Designing a minibinder against ribosomal RNA large subunit methyltransferase H

The binder covers a largely nonpolar surface of bacterial ribosomal RNA large subunit methyltransferase H, formed by two helical stretches and nearby loops, with charged residues along its rim. All structures and outcomes here are computed, and each change in binding reflects how a prediction model scores the interface.

Target sequence: MKVKIISVGKVKDKGLNELINYYAKQIKTIEMVEITDEASITGMEKEGQKILSKIAKDSYVISLAIEGKMLDSVEFADTLDHVTTNFGPSITFIIGGSFGLSHAVKEKSNLLLSFSKMTFPHQLMKLFLVEQIFRAQAILNNHPYHK

Starting binder, 94 residues: MKYNFDTPENLILNLLKVAVRVDREYFKKNGITSLEQEPMSVAFIKSKIPEMEKMGFSKEFLDKLKEVIKTSKNADELFRKLQKVIDEELKKVQ

Computed backbone of the complex, before any changes:
């Protein structure tokens, strides 16, 4: 499984960065790309075009959105396993900025995923996503479907 | 200082600590004082309680987290008390 995370905005909190990197180091193949956020809603289309240019070639695209599907950790792990088995090894995750994701980015997405119905700091989304990807790998490595 | 991630106990407590601190800063910056909507850090703590129980964290500690979540009247009280409970537990496992 090859993971790419595209996120809008810079994580400034030192402790948050250390935790993100701690989990990221436990994911064998991960690339993280930060896109500069725009100051206004009119910049959302510009953010969208930058995001589209960074999507990994031939990857399955999962975008975080409030209207997305809510999954528990086992369901998330099973989803990633299904994707790598039936579509391909490359998965691109997208975290939008304060104004959300442009229509073009959502249209490019194969799956919209939600962690919560509530508005919360986008920087926490990055930590939780990386932690959930790490947990999904752990679940799949210790999956009850042993051979 | 540095964060100690060398044990599962230190890792999960630091995860909770950072989540609460980032959420507290978000609420403060945006002038949010109400707990009408559950903070993401609270939802996260709740999701980790079963795991922490299996790891051997005391019932006393876990009950303190639950009590603070249940009884806090506003965001400032909630986050301040959560930070205190988590920081005290971190001192025990370091």
């Amino acid at each position: 499984m090859k993971v790419k995370i595209i996120s809008v905005g810079k994580v400034k909190d030192k402790g948050l960065n250390e935790l993100i990197n701690y989990y990221a180091k436990q994911i064998k193949t991960i690339e993280m790309v930060e896109i500069t956020d725009e100051a206004s809603i009119t910049g959302m289309e510009k953010e969208g075009q930058k995001i589209l240019s960074k999507i990994a070639k031939d990857s399955y695209v999962i975008s975080l959105a409030i209207e997305g599907k809510m999954l528990d950790s086992v369901e998330f792990a099973d989803t990633l396993d299904h994707v790598t088995t039936n579509f391909g090894p490359s998965i691109t995750f997208i975290i939008g900025g304060s104004f959300g994701l442009s229509h073009a980015v959502k249209e490019k997405s194969n799956l919209l995923l939600s962690f919560s119905k509530m508005t919360f700091p986008h920087q926490l989304m990055k930590l939780f996503l990386v932690e959930q990807i790490f947990r999904a790998q752990a679940i799949l490595n210790n999956h009850p479907y042993h051979k | 200082m540095k964060y100690n991630f060398d044990t599962p106990e230190n890792l999960i407590l630091n995860l909770l600590k950072v989540a609460v601190r980032v959420d507290r800063e978000y609420f403060k910056k945006n002038g949010i004082t109400s707990l009408e909507q559950e903070p993401m850090s609270v939802a996260f703590i709740k999701s980790k309680i079963p795991e922490m129980e299996k790891m051997g964290f005391s019932k006393e500690f876990l009950d303190k987290l639950k009590e603070v979540i249940k009884t806090s009247k506003n965001a400032d009280e909630l986050f301040r008390k959560l930070q205190k409970v988590i920081d005290e537990e971190l001192k025990k496992v370091q």

Each mutant is made from, and compared with, the best design so far, called the parent. Replacements are always in the binder.

Mutant 1. Q: Binder R21, in helix 1, forms a salt bridge with target D13, while M40, in helix 2, rests against target F120, L124 and F128. What does R21->Y + M40->F do? A: Computed binding goes down sharply, and the parent stays. The mutant cannot be placed reliably on the target, so its contacts are unknown. Tyrosine gives up a charge pair and phenylalanine is stiffer than methionine, and either could be responsible.

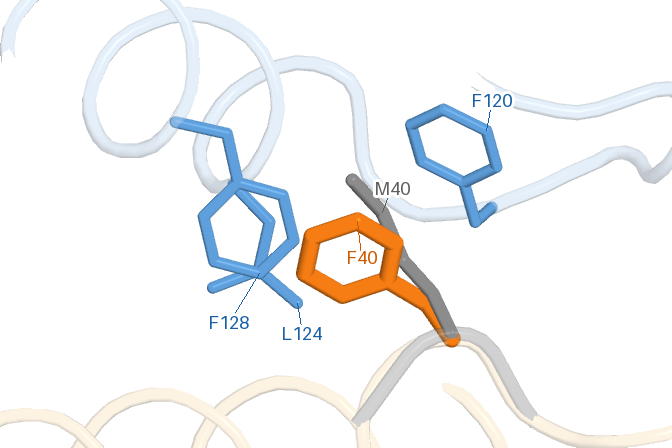
M40->F near target F120, L124 and F128, with the mutant overlaid on the parent's pose; in the close-ups, old side chains are gray, new ones orange and target residues blue. Only one of the repeated predictions is pictured each time, with dashes for its possible hydrogen bonds; the text counts only contacts that most of the models share.

Mutant 2. Q: Binder loop residue Y3 lies against target G15 and E18, and L11, in helix 1, against target Y22 and Y23. How does Y3->G + L11->Q fare? A: It is far inferior by the score and is dropped. No dependable binding geometry emerges. Removing a ring and putting a polar amide beside two tyrosines could both cost nonpolar contact, but their effects cannot be separated.

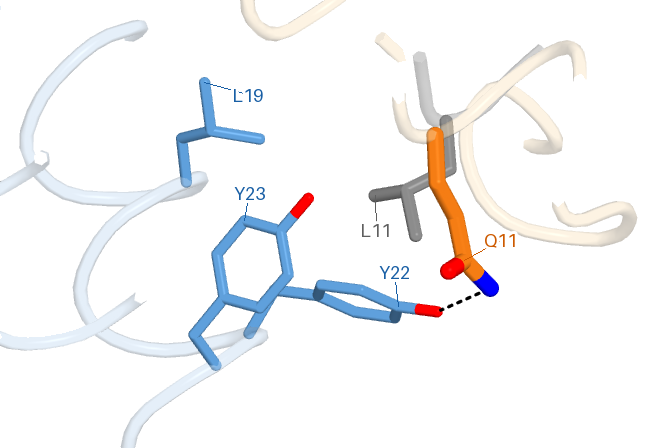
L11->Q with target L19, Y22 and Y23.

Mutant 3. Q: What happens with L11->I alone, at the binder position that meets target Y22 and Y23? A: Predicted affinity is lower, so leucine stays. The model is unsure where this mutant sits. Isoleucine is just as large and nonpolar but branches closer to the backbone, which suggests that shape matters here.

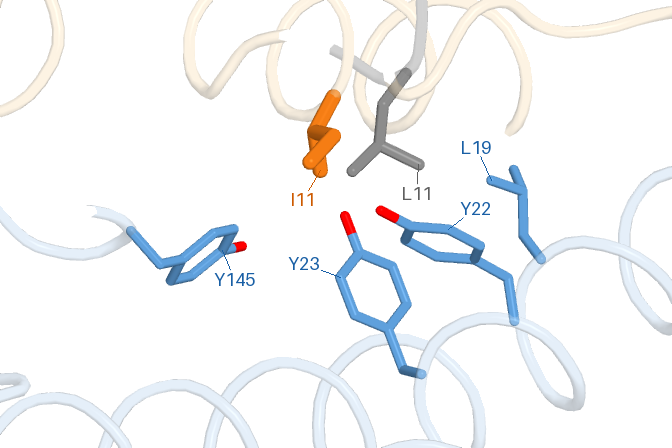
L11->I with target L19, Y22, Y23 and Y145.

Mutant 4. Q: Y3->F removes the hydroxyl from the binder ring that touches target G15 and E18. What follows? A: Computed binding is about unchanged, and the parent is retained. F3 still meets G15 but no longer E18, while binder Y26 gains contact with target T119. The hydroxyl appears to contribute little.

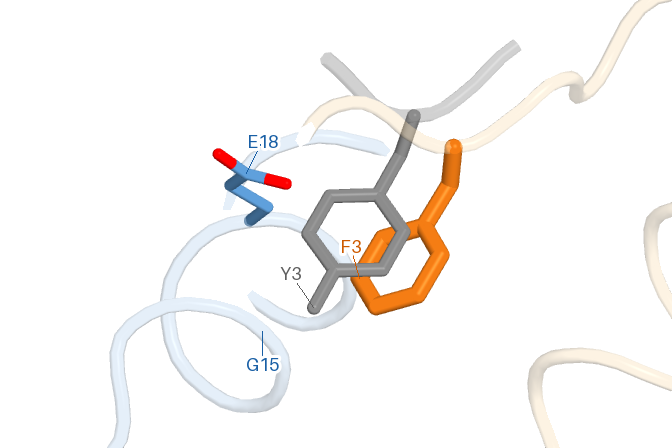
Y3->F with target G15 and E18.

Mutant 5. Q: Binder V18, in helix 1, nestles against target G15, L16 and L19, and M40 against target F120, L124 and F128. What is the effect of V18->A + M40->F? A: The pair is inferior by the score and is set aside. Its placement is too uncertain to give contacts. Alanine may leave a gap, or phenylalanine may fit poorly. Both mutants containing M40->F carry a second replacement, so its own effect remains unknown.

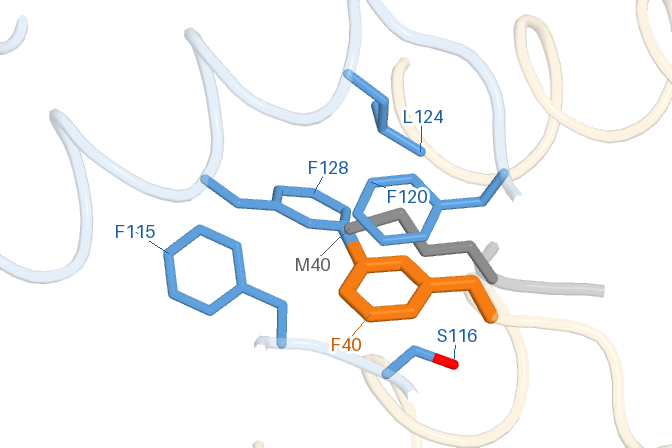
M40->F with target F115, S116, F120, L124 and F128.

Mutant 6. Q: Binder A19, in helix 1, touches target F128. How does A19->D change things? A: Computed binding goes down, and the replacement is discarded. There is no trustworthy model of the complex. A likely reason is that aspartate brings a charge to a nonpolar patch, where it would shed water without finding a partner.

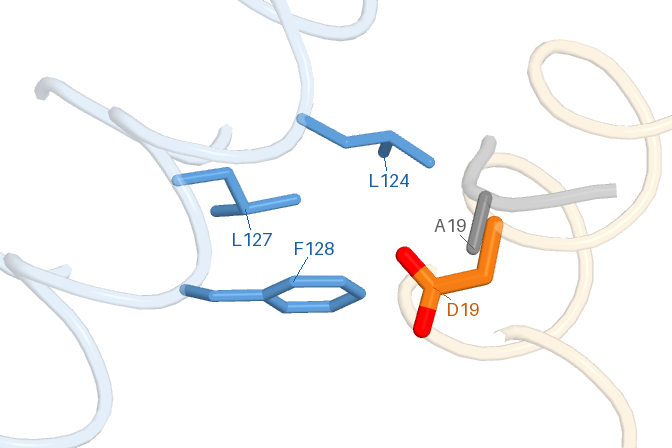
A19->D with target L124, L127 and F128.

Mutant 7. Q: What does R21->W do by itself, at the binder position that pairs with target D13? A: Predicted affinity is much lower, so arginine stays. The prediction settles on no reliable arrangement. Tryptophan, like the tyrosine in mutant 1, is a bulky, uncharged ring. Both results fit a need for the salt bridge, although ring bulk may also matter.

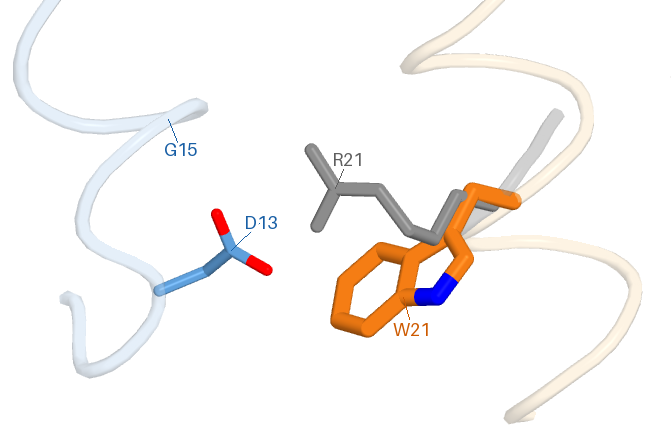
R21->W with target D13 and G15.

Mutant 8. Q: Neither binder M1, at the start of the chain, nor K54, in helix 2, has a steady target contact. What comes of M1->G + K54->E? A: Computed binding goes up greatly, and this mutant becomes the parent, carrying both replacements forward. G1 makes no lasting contact, and E54 only grazes target K147. Reversing the charge near that lysine could turn repulsion into attraction. So faint a contact does not explain the size of the gain, however, and neither replacement is tested alone.

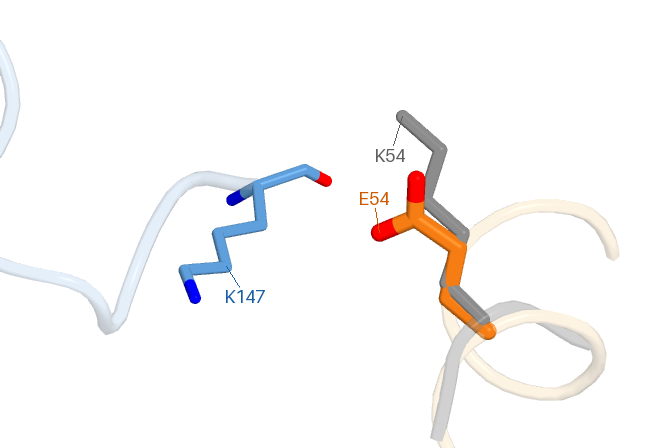
K54->E with target K147.

Mutant 9. Q: In this parent, binder V18 meets target G15, L16 and L19, and M40 meets target F115, F120, M125 and F128. How does V18->Y + M40->W turn out? A: By the score it is far inferior, and neither replacement is kept. The binder's position becomes uncertain. Both sites already have close neighbors, so one or both large rings may crowd the interface.

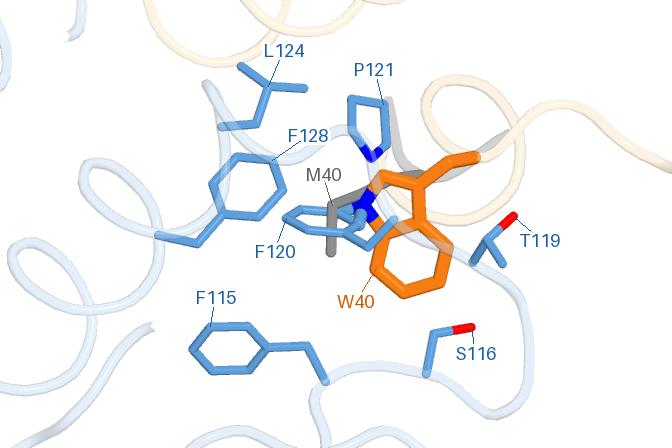
M40->W with target F115, S116, T119, F120, P121, L124 and F128.

Mutant 10. Q: Binder L11 leans on target Y22 and Y23, and E51, in helix 2, forms a salt bridge with target R135. What results from L11->Y + E51->K? A: Predicted affinity is far lower, and the parent stands. No contacts can be read with confidence. Tyrosine may be the wrong shape for the leucine site, and lysine would put a positive charge near R135. Either or both could account for the drop.

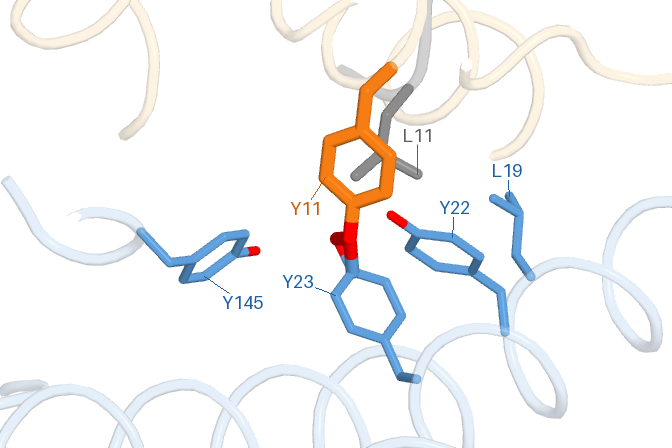
L11->Y with target L19, Y22, Y23 and Y145.

Mutant 11. Q: Binder D23, in helix 1, brushes target P121 and L124, and E54 lightly touches target K147. What does D23->F + E54->D bring? A: Computed binding goes down, so the pair is not adopted. F23 sits more fully against P121 and L124, and D54 still skims K147. Elsewhere, binder L15 loses target L19 and Y23, and binder A19 loses target F128. The ring may gain local contact by shifting helix 1, though the shorter acid at position 54 could also contribute.

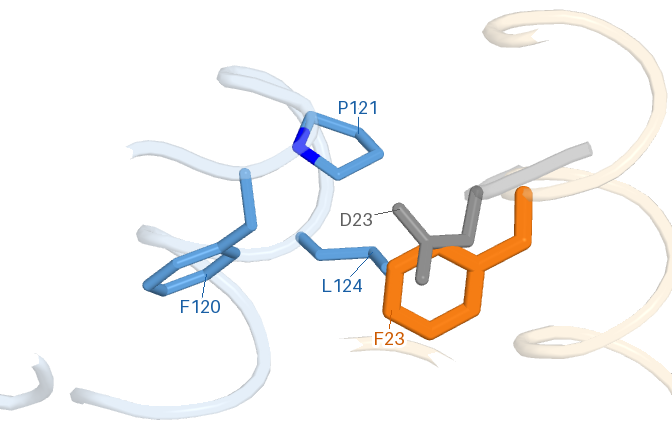
D23->F with target F120, P121 and L124.

Mutant 12. Q: Binder loop residue F5 covers target E18, L19 and Y22, and binder V18 touches target G15, L16 and L19. Where does F5->L + V18->E lead? A: This mutant is much inferior by the score and is left behind. L5 keeps target L19 and Y22. The binder's new E18 touches only L19 of its former partners and lies near the like charge of target D13. Binder L15 loses target L19, and binder V22 loses target D13. Binder K2 and Y3 gain backbone hydrogen bonds to target E18, which Y3 also rests against, but these do not compensate. Charge repulsion and poorer packing are plausible causes, with the smaller residue at position 5 possibly sharing the blame.

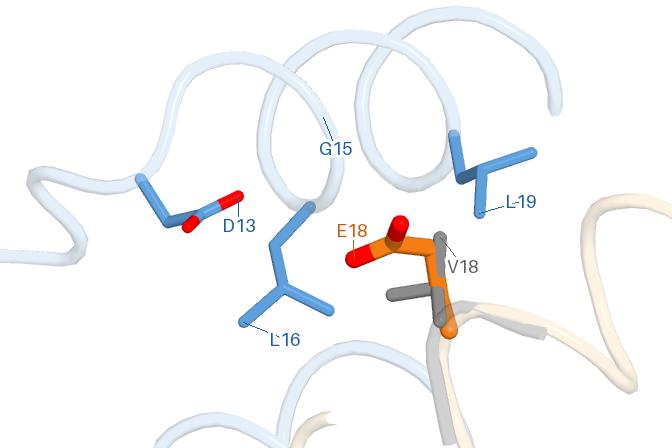
V18->E with target D13, G15, L16 and L19.

Mutant 13. Q: Binder loop residue Q37 lies alongside target M118. What is the result of Q37->L? A: Predicted affinity is lower, and glutamine is retained. L37 touches the same methionine, so the contacts do not explain the decline. A polar side chain may simply suit this loop better.

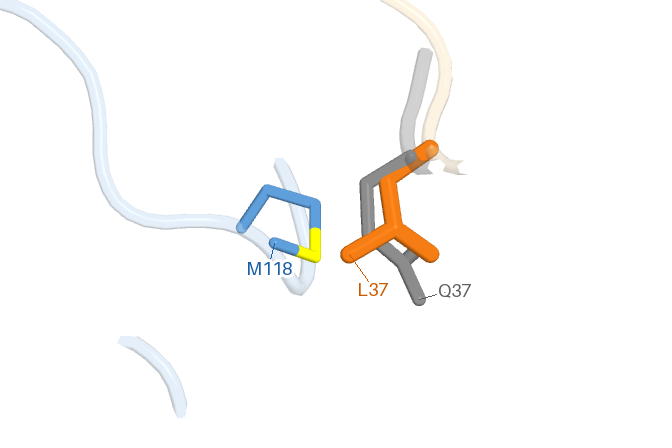
Q37->L with target M118.

Mutant 14. Q: Binder A19 has target F128 as its partner. How does A19->V compare with the parent? A: It is superior by the score and becomes the new parent. V19 reaches target L124 as well as F128, although binder M40 loses contact with target M125. Valine probably fills spare room with nonpolar surface. That reading also fits the decline with aspartate, which is similar in size but charged.

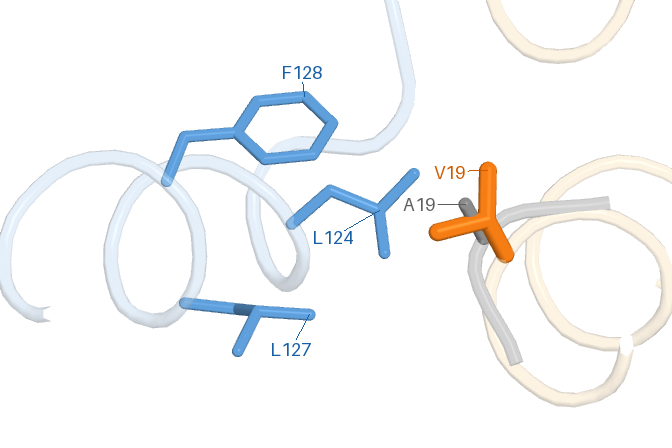
A19->V with target L124, L127 and F128.

Mutant 15. Q: Binder N10, in helix 1, has no consistent contact with the target. What does N10->L do? A: Computed binding stays about level, and the replacement is not carried forward. L10 also finds no steady partner, and a backbone hydrogen bond from binder Y3 to target E18 appears without clear benefit. The leucine is probably too far from the target to help.

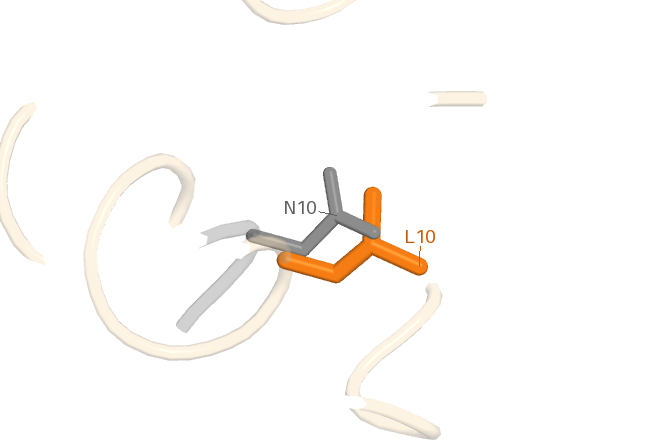
N10->L, with no target residue near enough to be drawn.

The best design overall is mutant 14, which carries M1->G + A19->V + K54->E. Its predicted affinity is much higher than that of the starting binder, and its interface is modelled with confidence.

Final sequence: GKYNFDTPENLILNLLKVVVRVDREYFKKNGITSLEQEPMSVAFIKSKIPEMEEMGFSKEFLDKLKEVIKTSKNADELFRKLQKVIDEELKKVQ

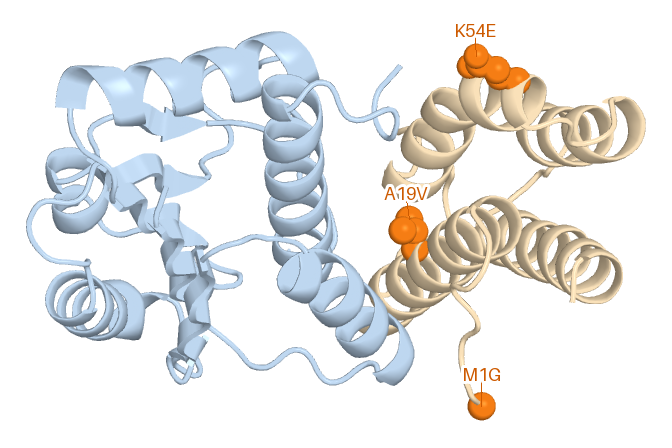
The whole final complex, with the target pale blue, the binder pale orange and side chains that differ from the start as orange spheres.

The predictions favor a closely fitted nonpolar face on binder helix 1. They prefer leucine at position 11 against target Y22 and Y23, and valine at position 19 against target L124 and F128. Valine at 18 and methionine at 40 are worth keeping, although their alternatives were only tried in pairs. Binder F5, L15, V22, Y26 and F44 complete the nonpolar interface, but apart from one paired change at F5 they are untested.

At the rim, the predictions favor arginine at binder position 21 beside target D13, glutamine over leucine at 37, and either tyrosine or phenylalanine at 3. Glutamate at 54, near target K147, is favored together with glycine at 1. The salt bridge from binder E51 to target R135 is not among the final contacts, so its importance is uncertain.

The predictions argue against acidic residues on the nonpolar face at binder position 19 and probably 18, and against aromatic rings at 21. Large rings at 11, 18, 23 and 40 are also suspect, on the weaker evidence of paired replacements. Adding nonpolar surface is predicted to help here only where a modest side chain extends an existing nonpolar contact.